Side-chain swaps in a nanobody against a Burkholderiales metal-sulfur cluster assembly factor

The site on this metal-sulfur cluster assembly factor from Burkholderiales poses a mixed chemical problem. Its helices and loops place nonpolar side chains beside amides and charges, so a binder must cover the former without stranding the latter away from water. All complexes here are models, and every binding outcome is a prediction drawn from them.

Target sequence: MASNPVGEALVAQARERLRQVMDPELGVNIVDLGLVESLHASAEGLALRMTLTSAACPMAESLLDEVEASLQALLPAPLQLDIELVFDPPWTPARMSAAARAQLGWGESAP

Starting nanobody sequence: QVQLQESGGGLVQPGGSLRLSCAASGSTFRILLIGWYRQVPGKERELVATIDRDGFPYFADSARGRFTISRGNAKNTVYLQMNNLKPEDTAVYYCWSLSRGSGIESTWGQGTQVTVSS

Structure prediction before any mutation:
Amino acid sequence: MASNPVGEALVAQARERLRQVMDPELGVNIVDLGLVESLHASAEGLALRMTLTSAACPMAESLLDEVEASLQALLPAPLQLDIELVFDPPWTPARMSAAARAQLGWGESAP
Amino acid sequence: QVQLQESGGGLVQPGGSLRLSCAASGSTFRILLIGWYRQVPGKERELVATIDRDGFPYFADSARGRFTISRGNAKNTVYLQMNNLKPEDTAVYYCWSLSRGSGIESTWGQGTQVTVSS
Repeated sequence: MASNPVGEALVAQARERLRQVMDPELGVNIVDLGLVESLHASAEGLALRMTLTSAACPMAESLLDEVEASLQALLPAPLQLDIELVFDPPWTPARMSAAARAQLGWGESAP
Repeated sequence: QVQLQESGGGLVQPGGSLRLSCAASGSTFRILLIGWYRQVPGKERELVATIDRDGFPYFADSARGRFTISRGNAKNTVYLQMNNLKPEDTAVYYCWSLSRGSGIESTWGQGTQVTVSS
């Protein structure tokens, strides 16, 4: 597993692009909100597993379209993008970064 | 096929600044992602910063807030501005690119030494 610079750089760059994608309900980027379950690179491209703050989110399709557009820009053919939406385990506020908690005024201890 | 040439390394005191340059050249190619890795002797190369075709940057945690990355007007040059340098930043800095020519290829530069010492 030593040195895969292509995969390492693609994952790093993809994660930074996702920090520009905001959850429409909370106004926090989806990385800091803890919506990214996993992000992996392979010879074929990128695989993203992500969740939403609620399975009933009415903005889910719009958010996923934005995620797809953001990451597809990084991946010209033949590199592929695979996005899987997962809800088990469900999202909780405990998944947010310290920066996200500070932004929302939650401090170090969430309710 | 892409060739990368780094420049701008050198000796600097802690708290100082350096600007690294990487010039890409070669026959028909399009850079998809370009940036910098660094290597301390005896350790693996570590990713420092990258910039994509849209100009969107990534920085490793060790560089965030202290380094910036940009592309020059010629488009085939990338710059790493390193500020508030620390002894821990001492390393050989390698330009690295991912490009599209006849296929997807990655390329390393020759490396440029950065030494931060009082």

Residues are numbered sequentially along each chain, not by an antibody scheme. Every swap is in the binder, and each variant is built on and compared with the baseline, the best design so far.

Variant 1. D52L+Y58F alters CDR2, where Asp52 hydrogen-bonds to target Gln13 and pairs with Arg17, and Tyr58 lies against target Ala12, Gln13 and Glu16. The predicted classification is strongly affinity-reducing. No reliable complex emerges. Leucine cannot make aspartate's polar bonds, a plausible cause, though the swaps are not separated.

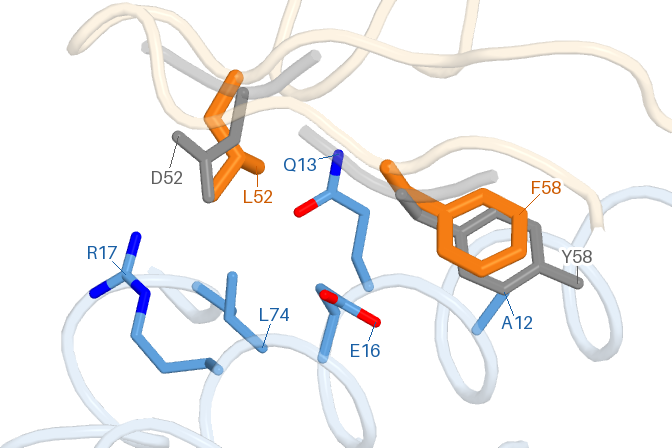
D52L+Y58F near target Gln13, Glu16 and Arg17, with old side chains gray, new ones orange and target residues blue. These views use one predicted model apiece and draw its polar contacts as dashes; the description keeps to bonds found in a majority of the models.

Variant 2. F56Y+L98G changes CDR2 Phe56, which touches target Glu16, Arg17 and Gln20, and CDR3 Leu98, which covers target Val6 and Leu10. The predicted outcome is essentially no change in affinity, so the baseline stays. Tyr56 hydrogen-bonds to Gln20 but leaves Glu16, and Gly98 makes no lasting contact. Binder Leu33 and Ile104 reach Leu10 and Val6, perhaps compensating.

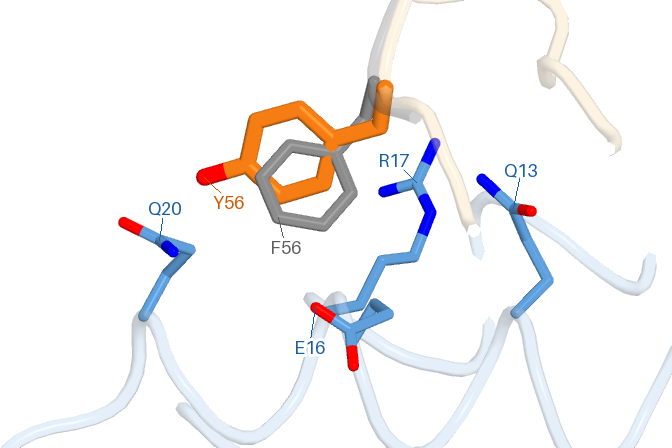
F56Y with target Gln13, Glu16, Arg17 and Gln20.

Variant 3. T50E+D54A replaces two CDR2 residues: Thr50, hydrogen-bonded to target Gln13, and Asp54, salt-bridged to target Arg17. The pair is predicted to underperform the baseline by far. Its placement is uncertain. Alanine cannot pair with arginine, and glutamate may be too long for threonine's space.

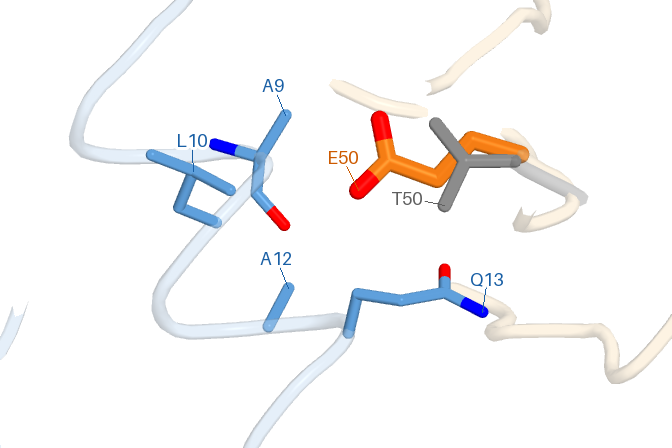
T50E laid onto the baseline pose, near target Ala9, Ala12 and Gln13.

Variant 4. D52Y+F56Y replaces the aspartate engaging target Gln13 and Arg17 and the phenylalanine spanning target Glu16, Arg17 and Gln20. It ranks far lower for predicted binding, with no dependable pose. Since Tyr56 is tolerated in variant 2, the bulky, uncharged Tyr52 is the likelier cause.

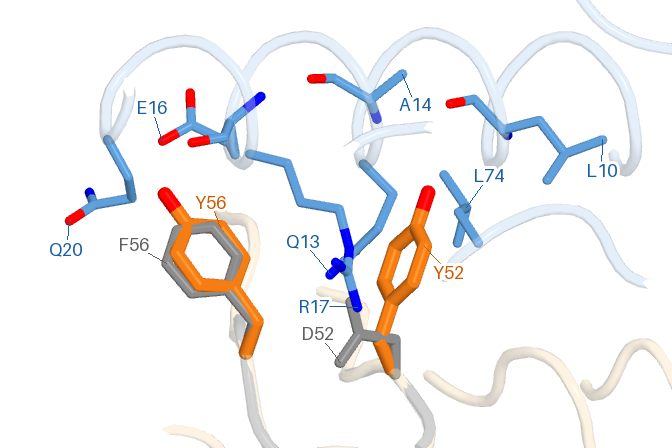
D52Y+F56Y laid onto the baseline pose, near target Gln13, Arg17 and Gln20.

Variant 5. D54E+F56W enlarges two residues that both meet target Arg17. Modelling suggests poorer binding. Glu54 keeps the salt bridge and Trp56 keeps a backbone hydrogen bond to target Gln13, but the larger ring holds only Gln20, leaving Glu16 and Arg17. That lost coverage may outweigh a new contact between binder Glu44 and target Met1.

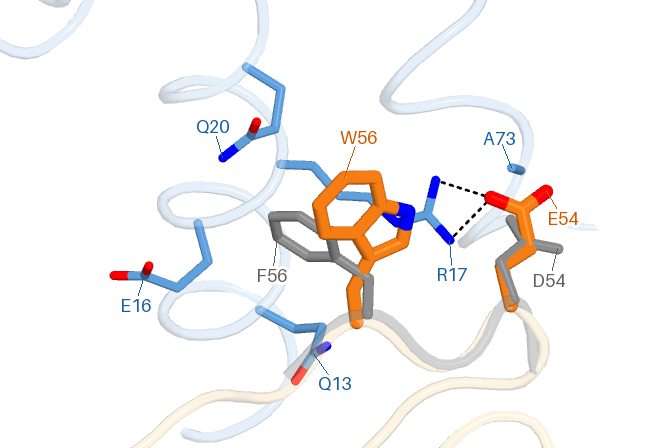
D54E+F56W with target Gln13, Glu16, Arg17 and Gln20.

Variant 6. R30S+Y58F changes CDR1 Arg30, which has no lasting target contact, and Tyr58, which covers target Ala12, Gln13 and Glu16. The pair is predicted to make a better binder and becomes the baseline. Phe58 touches the same residues and Ser30 none, so the contacts do not explain the gain. Its success does point to D52L as the problem in variant 1.

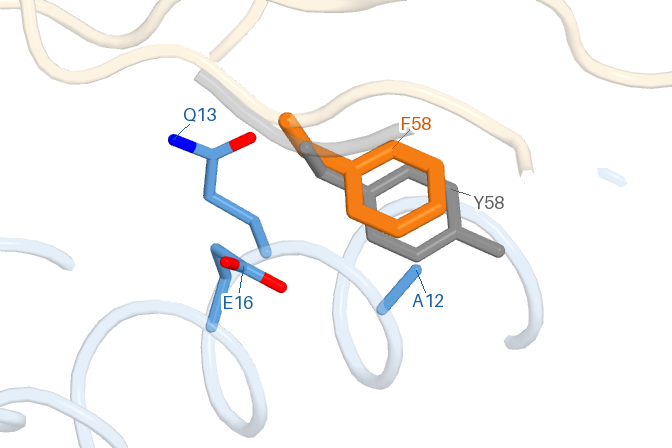
Y58F with target Ala12, Gln13 and Glu16.

Variant 7. P57L+G103L replaces CDR2 Pro57, which grazes target Gln13 and Glu16, and CDR3 Gly103, which has no steady contact. The predicted classification is roughly affinity-neutral, and neither swap is kept. Neither leucine engages the target further, probably because both positions are peripheral.

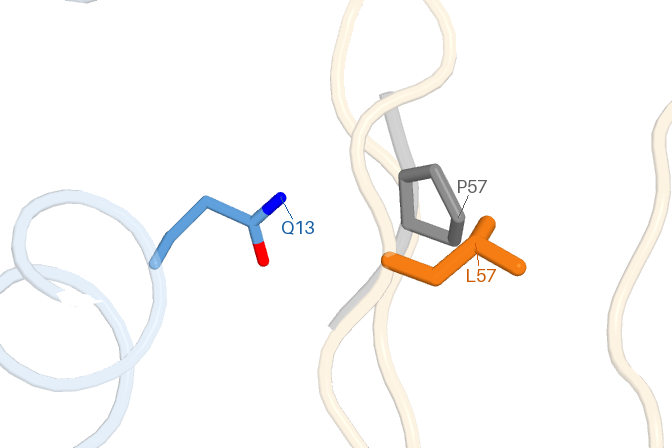
P57L beside target Gln13.

Variant 8. L33V+D52I alters CDR1 Leu33, resting against target Ala9 and Gln13, and Asp52, the partner of target Gln13 and Arg17. The predicted outcome is a large loss of affinity. No convincing complex forms. Isoleucine again removes the acid at 52, while the shorter valine may leave a gap.

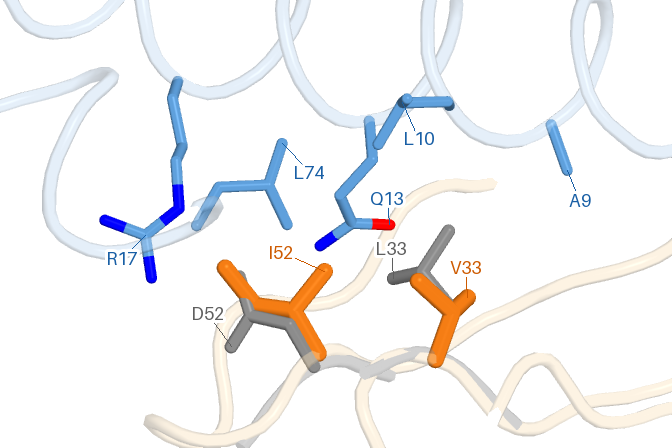
L33V+D52I laid onto the baseline pose, near target Ala9, Gln13 and Arg17.

Variant 9. L33Y+F58V changes Leu33, beside target Ala9 and Gln13, and Phe58, over target Ala12, Gln13 and Glu16. In the models it falls far short of the baseline, and its pose is unreliable. Tyrosine may crowd the helix, or valine may cover too little of it.

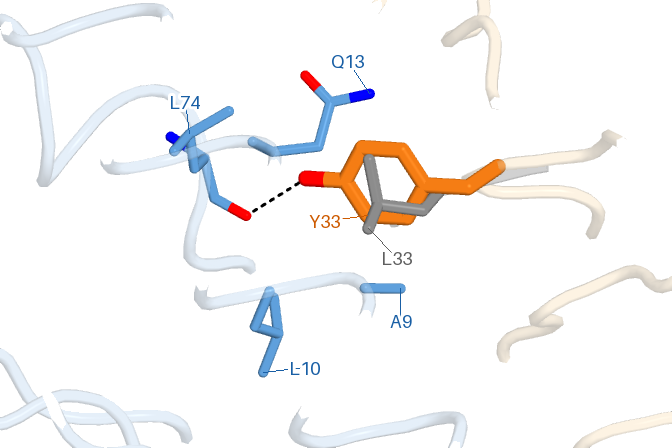
L33Y near target Ala9, Leu10 and Gln13.

Variant 10. F58Q+G103S replaces the ring over target Ala12, Gln13 and Glu16, along with the noncontacting Gly103. It ranks far lower for predicted binding. Gln58 reaches the same three residues and Ser103 none, so the contacts offer no explanation. A flexible amide may simply bury this surface less effectively than a flat ring.

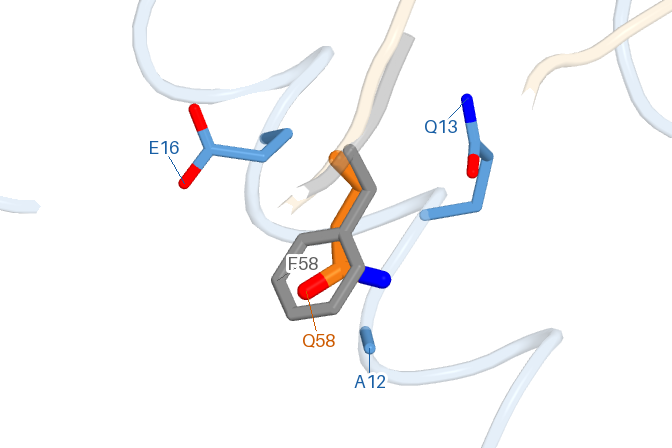
F58Q with target Ala12, Gln13 and Glu16.

Variant 11. I51D+L98F changes CDR2 Ile51, which only brushes target Gln13, and Leu98, which meets target Val6 and Leu10. Modelling suggests poorer binding. Phe98 keeps both contacts and adds target Leu79, while Asp51 has none. Position 51 usually faces into the nanobody, so a charge there could unsettle CDR2.

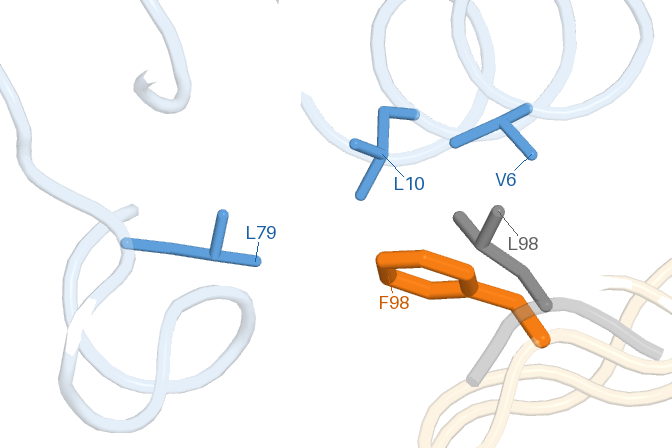
L98F with target Val6, Leu10 and Leu79.

Variant 12. T50S+F58W shrinks Thr50, bonded to target Gln13, and enlarges the ring over target Ala12, Gln13 and Glu16. The result is predicted to be a much poorer binder. Ser50 keeps its hydrogen bond, but Trp58 loses Gln13, and binder Leu47 shifts from target Glu8 to Ala9. The larger ring may sit badly here.

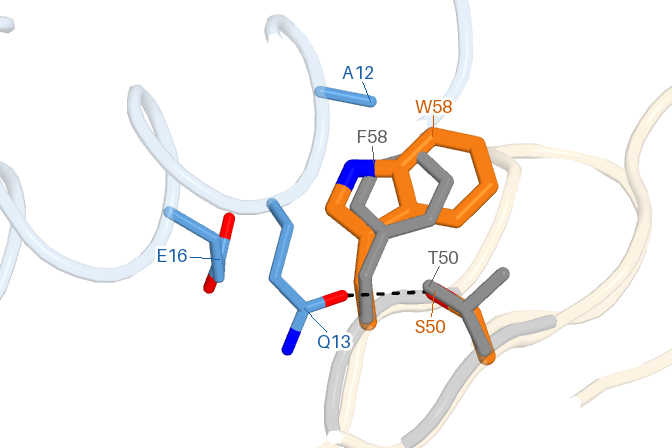
T50S+F58W with target Ala12, Gln13 and Glu16.

Variant 13. F56S+L98F replaces the ring against target Glu16, Arg17 and Gln20 and the leucine against target Val6 and Leu10. The predicted classification is strongly affinity-reducing. Phe98 again adds target Leu79, but Ser56 retains only the backbone bond to target Gln13. Losing the ring probably explains the steeper fall than in variant 11.

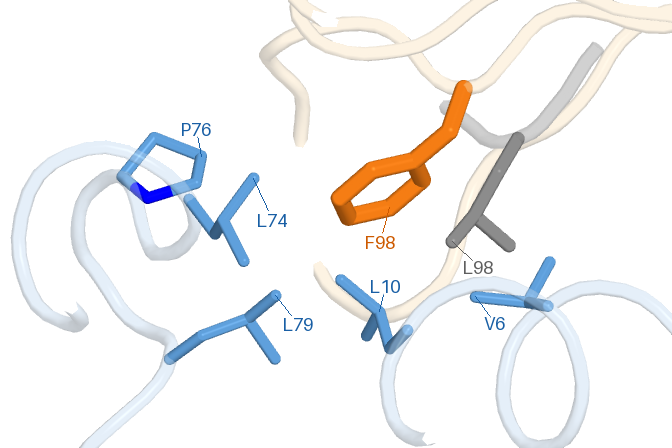
L98F with target Val6, Leu10, Pro76 and Leu79.

Variant 14. F58H+G103A changes Phe58, on target Ala12, Gln13 and Glu16, and the noncontacting Gly103. The predicted outcome is a loss of affinity. His58 loses Gln13, binder Leu47 loses target Glu8, and Ala103 adds no contact. A small polar ring appears to replace phenylalanine only partly.

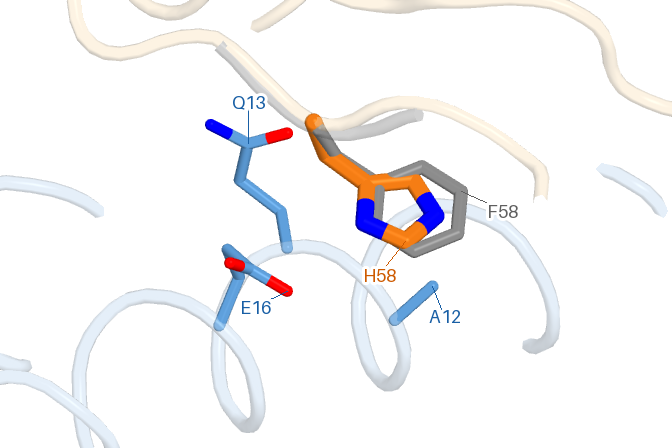
F58H with target Ala12, Gln13 and Glu16.

Variant 15. T50W+F58Y alters Thr50, hydrogen-bonded to target Gln13, and Phe58, which covers Gln13 and its neighbors. It is predicted to underperform the baseline by far. The binder shifts, both positions disengage, and framework Tyr37 and Leu47 lose target Pro5 and Glu8. The starting design accommodates Tyr58, so the bulk of Trp50 is the likelier cause.

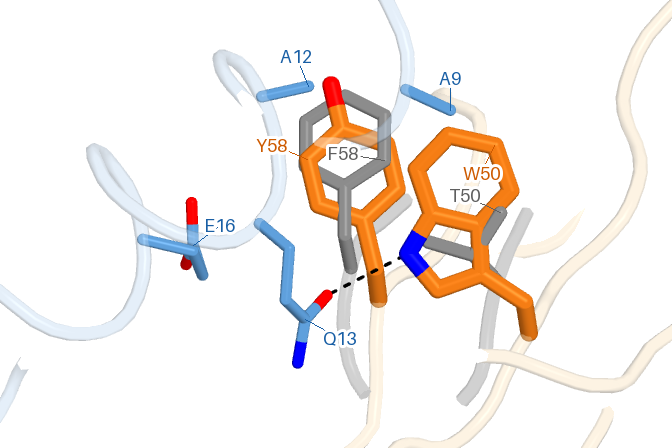
T50W+F58Y near target Ala9, Ala12, Gln13 and Glu16.

Variant 16. D52E+L98M changes the acid engaging target Gln13 and Arg17 and the leucine touching target Val6 and Leu10. It ranks higher for predicted binding and becomes the baseline. Glu52 preserves both polar bonds and reaches target Leu74, while Met98 keeps only Val6. Extra reach with the charge intact may explain the gain, though neither swap is tested alone.

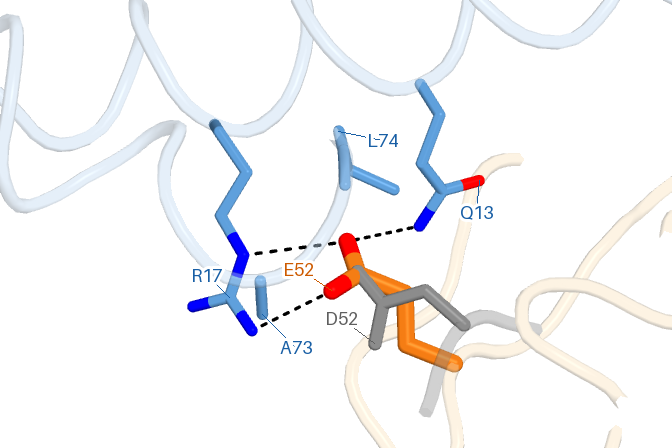
D52E with target Gln13, Arg17 and Leu74.

Variant 17. P57E+R100K replaces the peripheral Pro57 and CDR3 Arg100, which leans on target Pro76 and hydrogen-bonds to the backbone of target Ala77. Modelling suggests poorer binding. Lys100 keeps the bond but loses Pro76, and binder Phe58 loses target Gln13. Arginine's broader tip may suit the proline, and Glu57 may be repelled by target Glu16, which it grazes.

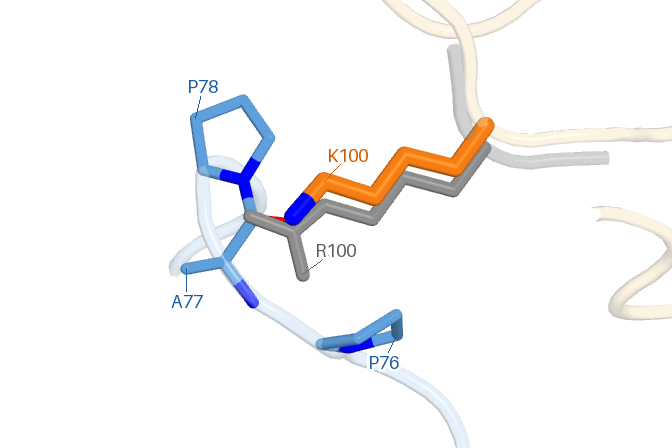
R100K with target Pro76, Ala77 and Pro78.

Variant 18. L32F+M98L changes CDR1 Leu32, touching target Pro76, and Met98, touching target Val6. The pair is predicted to make a better binder and is carried forward. Phe32 spans target Leu75, Pro76 and Leu79, and Leu98 regains target Leu10. Binder Arg100 reaches Leu79, and binder Ile104 forms a backbone hydrogen bond with target Ala43. Broader nonpolar burial plausibly outweighs a lost salt bridge between binder Arg64 and target Glu16.

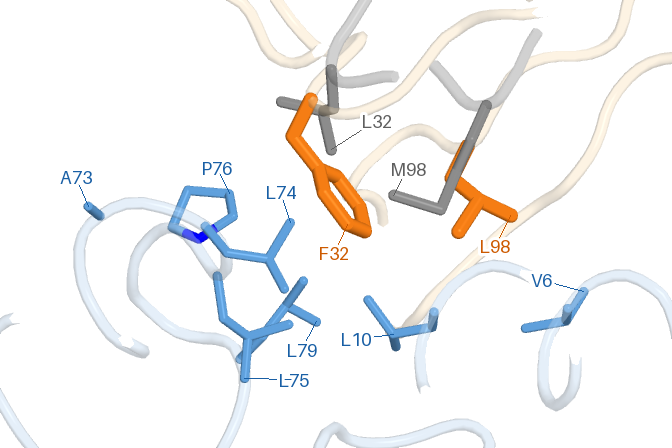
L32F+M98L with target Val6, Leu10, Leu75, Pro76 and Leu79.

Variant 19. L33F+D54A replaces Leu33, against target Ala9 and Gln13, and Asp54, paired with target Arg17. The predicted classification is strongly affinity-reducing, and the complex cannot be placed reliably. Crowding at 33, the missing salt bridge, or both could be responsible.

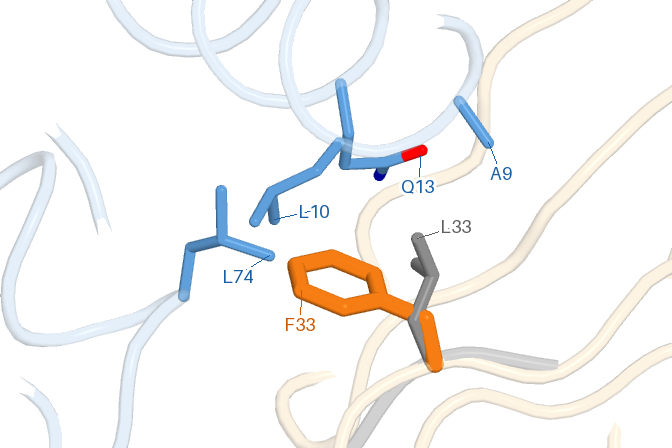
L33F laid onto the baseline pose, near target Ala9, Leu10 and Gln13.

The best design is variant 18, which carries R30S+L32F+D52E+Y58F relative to the start. Its interface is modelled with confidence, and it is predicted to bind far better than the starting nanobody.

Final sequence: QVQLQESGGGLVQPGGSLRLSCAASGSTFSIFLIGWYRQVPGKERELVATIERDGFPFFADSARGRFTISRGNAKNTVYLQMNNLKPEDTAVYYCWSLSRGSGIESTWGQGTQVTVSS

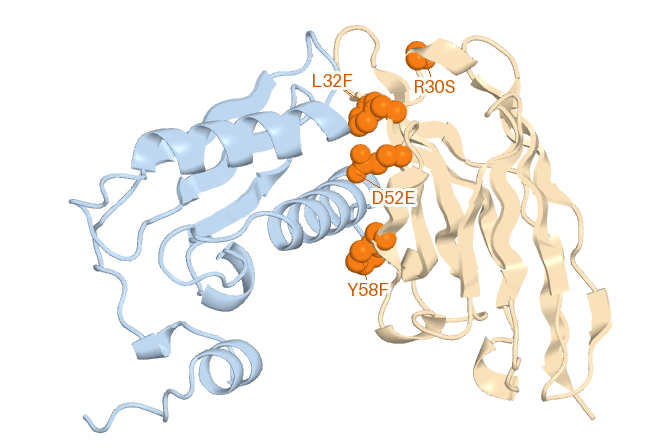
The final complex, with the target pale blue, the binder pale orange and side chains differing from the start as orange spheres.

Although all swaps come in pairs, the predictions favor a consistent pattern. Target Gln13 and Arg17 call for polar partners: a small hydroxyl residue at binder position 50 and acids at 52 and 54, with Glu52 and Asp54 in the best design. Along the same helix, the models favor a phenyl-sized ring at 56, phenylalanine at 58 and leucine at 33.

The target's nonpolar surfaces are best matched by Phe32 and Arg100 around Pro76 and Leu79, and by Leu98 at Val6 and Leu10, although 98 is more forgiving. Binder Tyr37, Leu47, Trp96 and Trp108, never varied, cover the start of the helix. The predictions argue against removing either acid, enlarging position 50, resizing 33, placing tryptophan or a non-aromatic residue at 56 or 58, and adding charge at 51 or 57.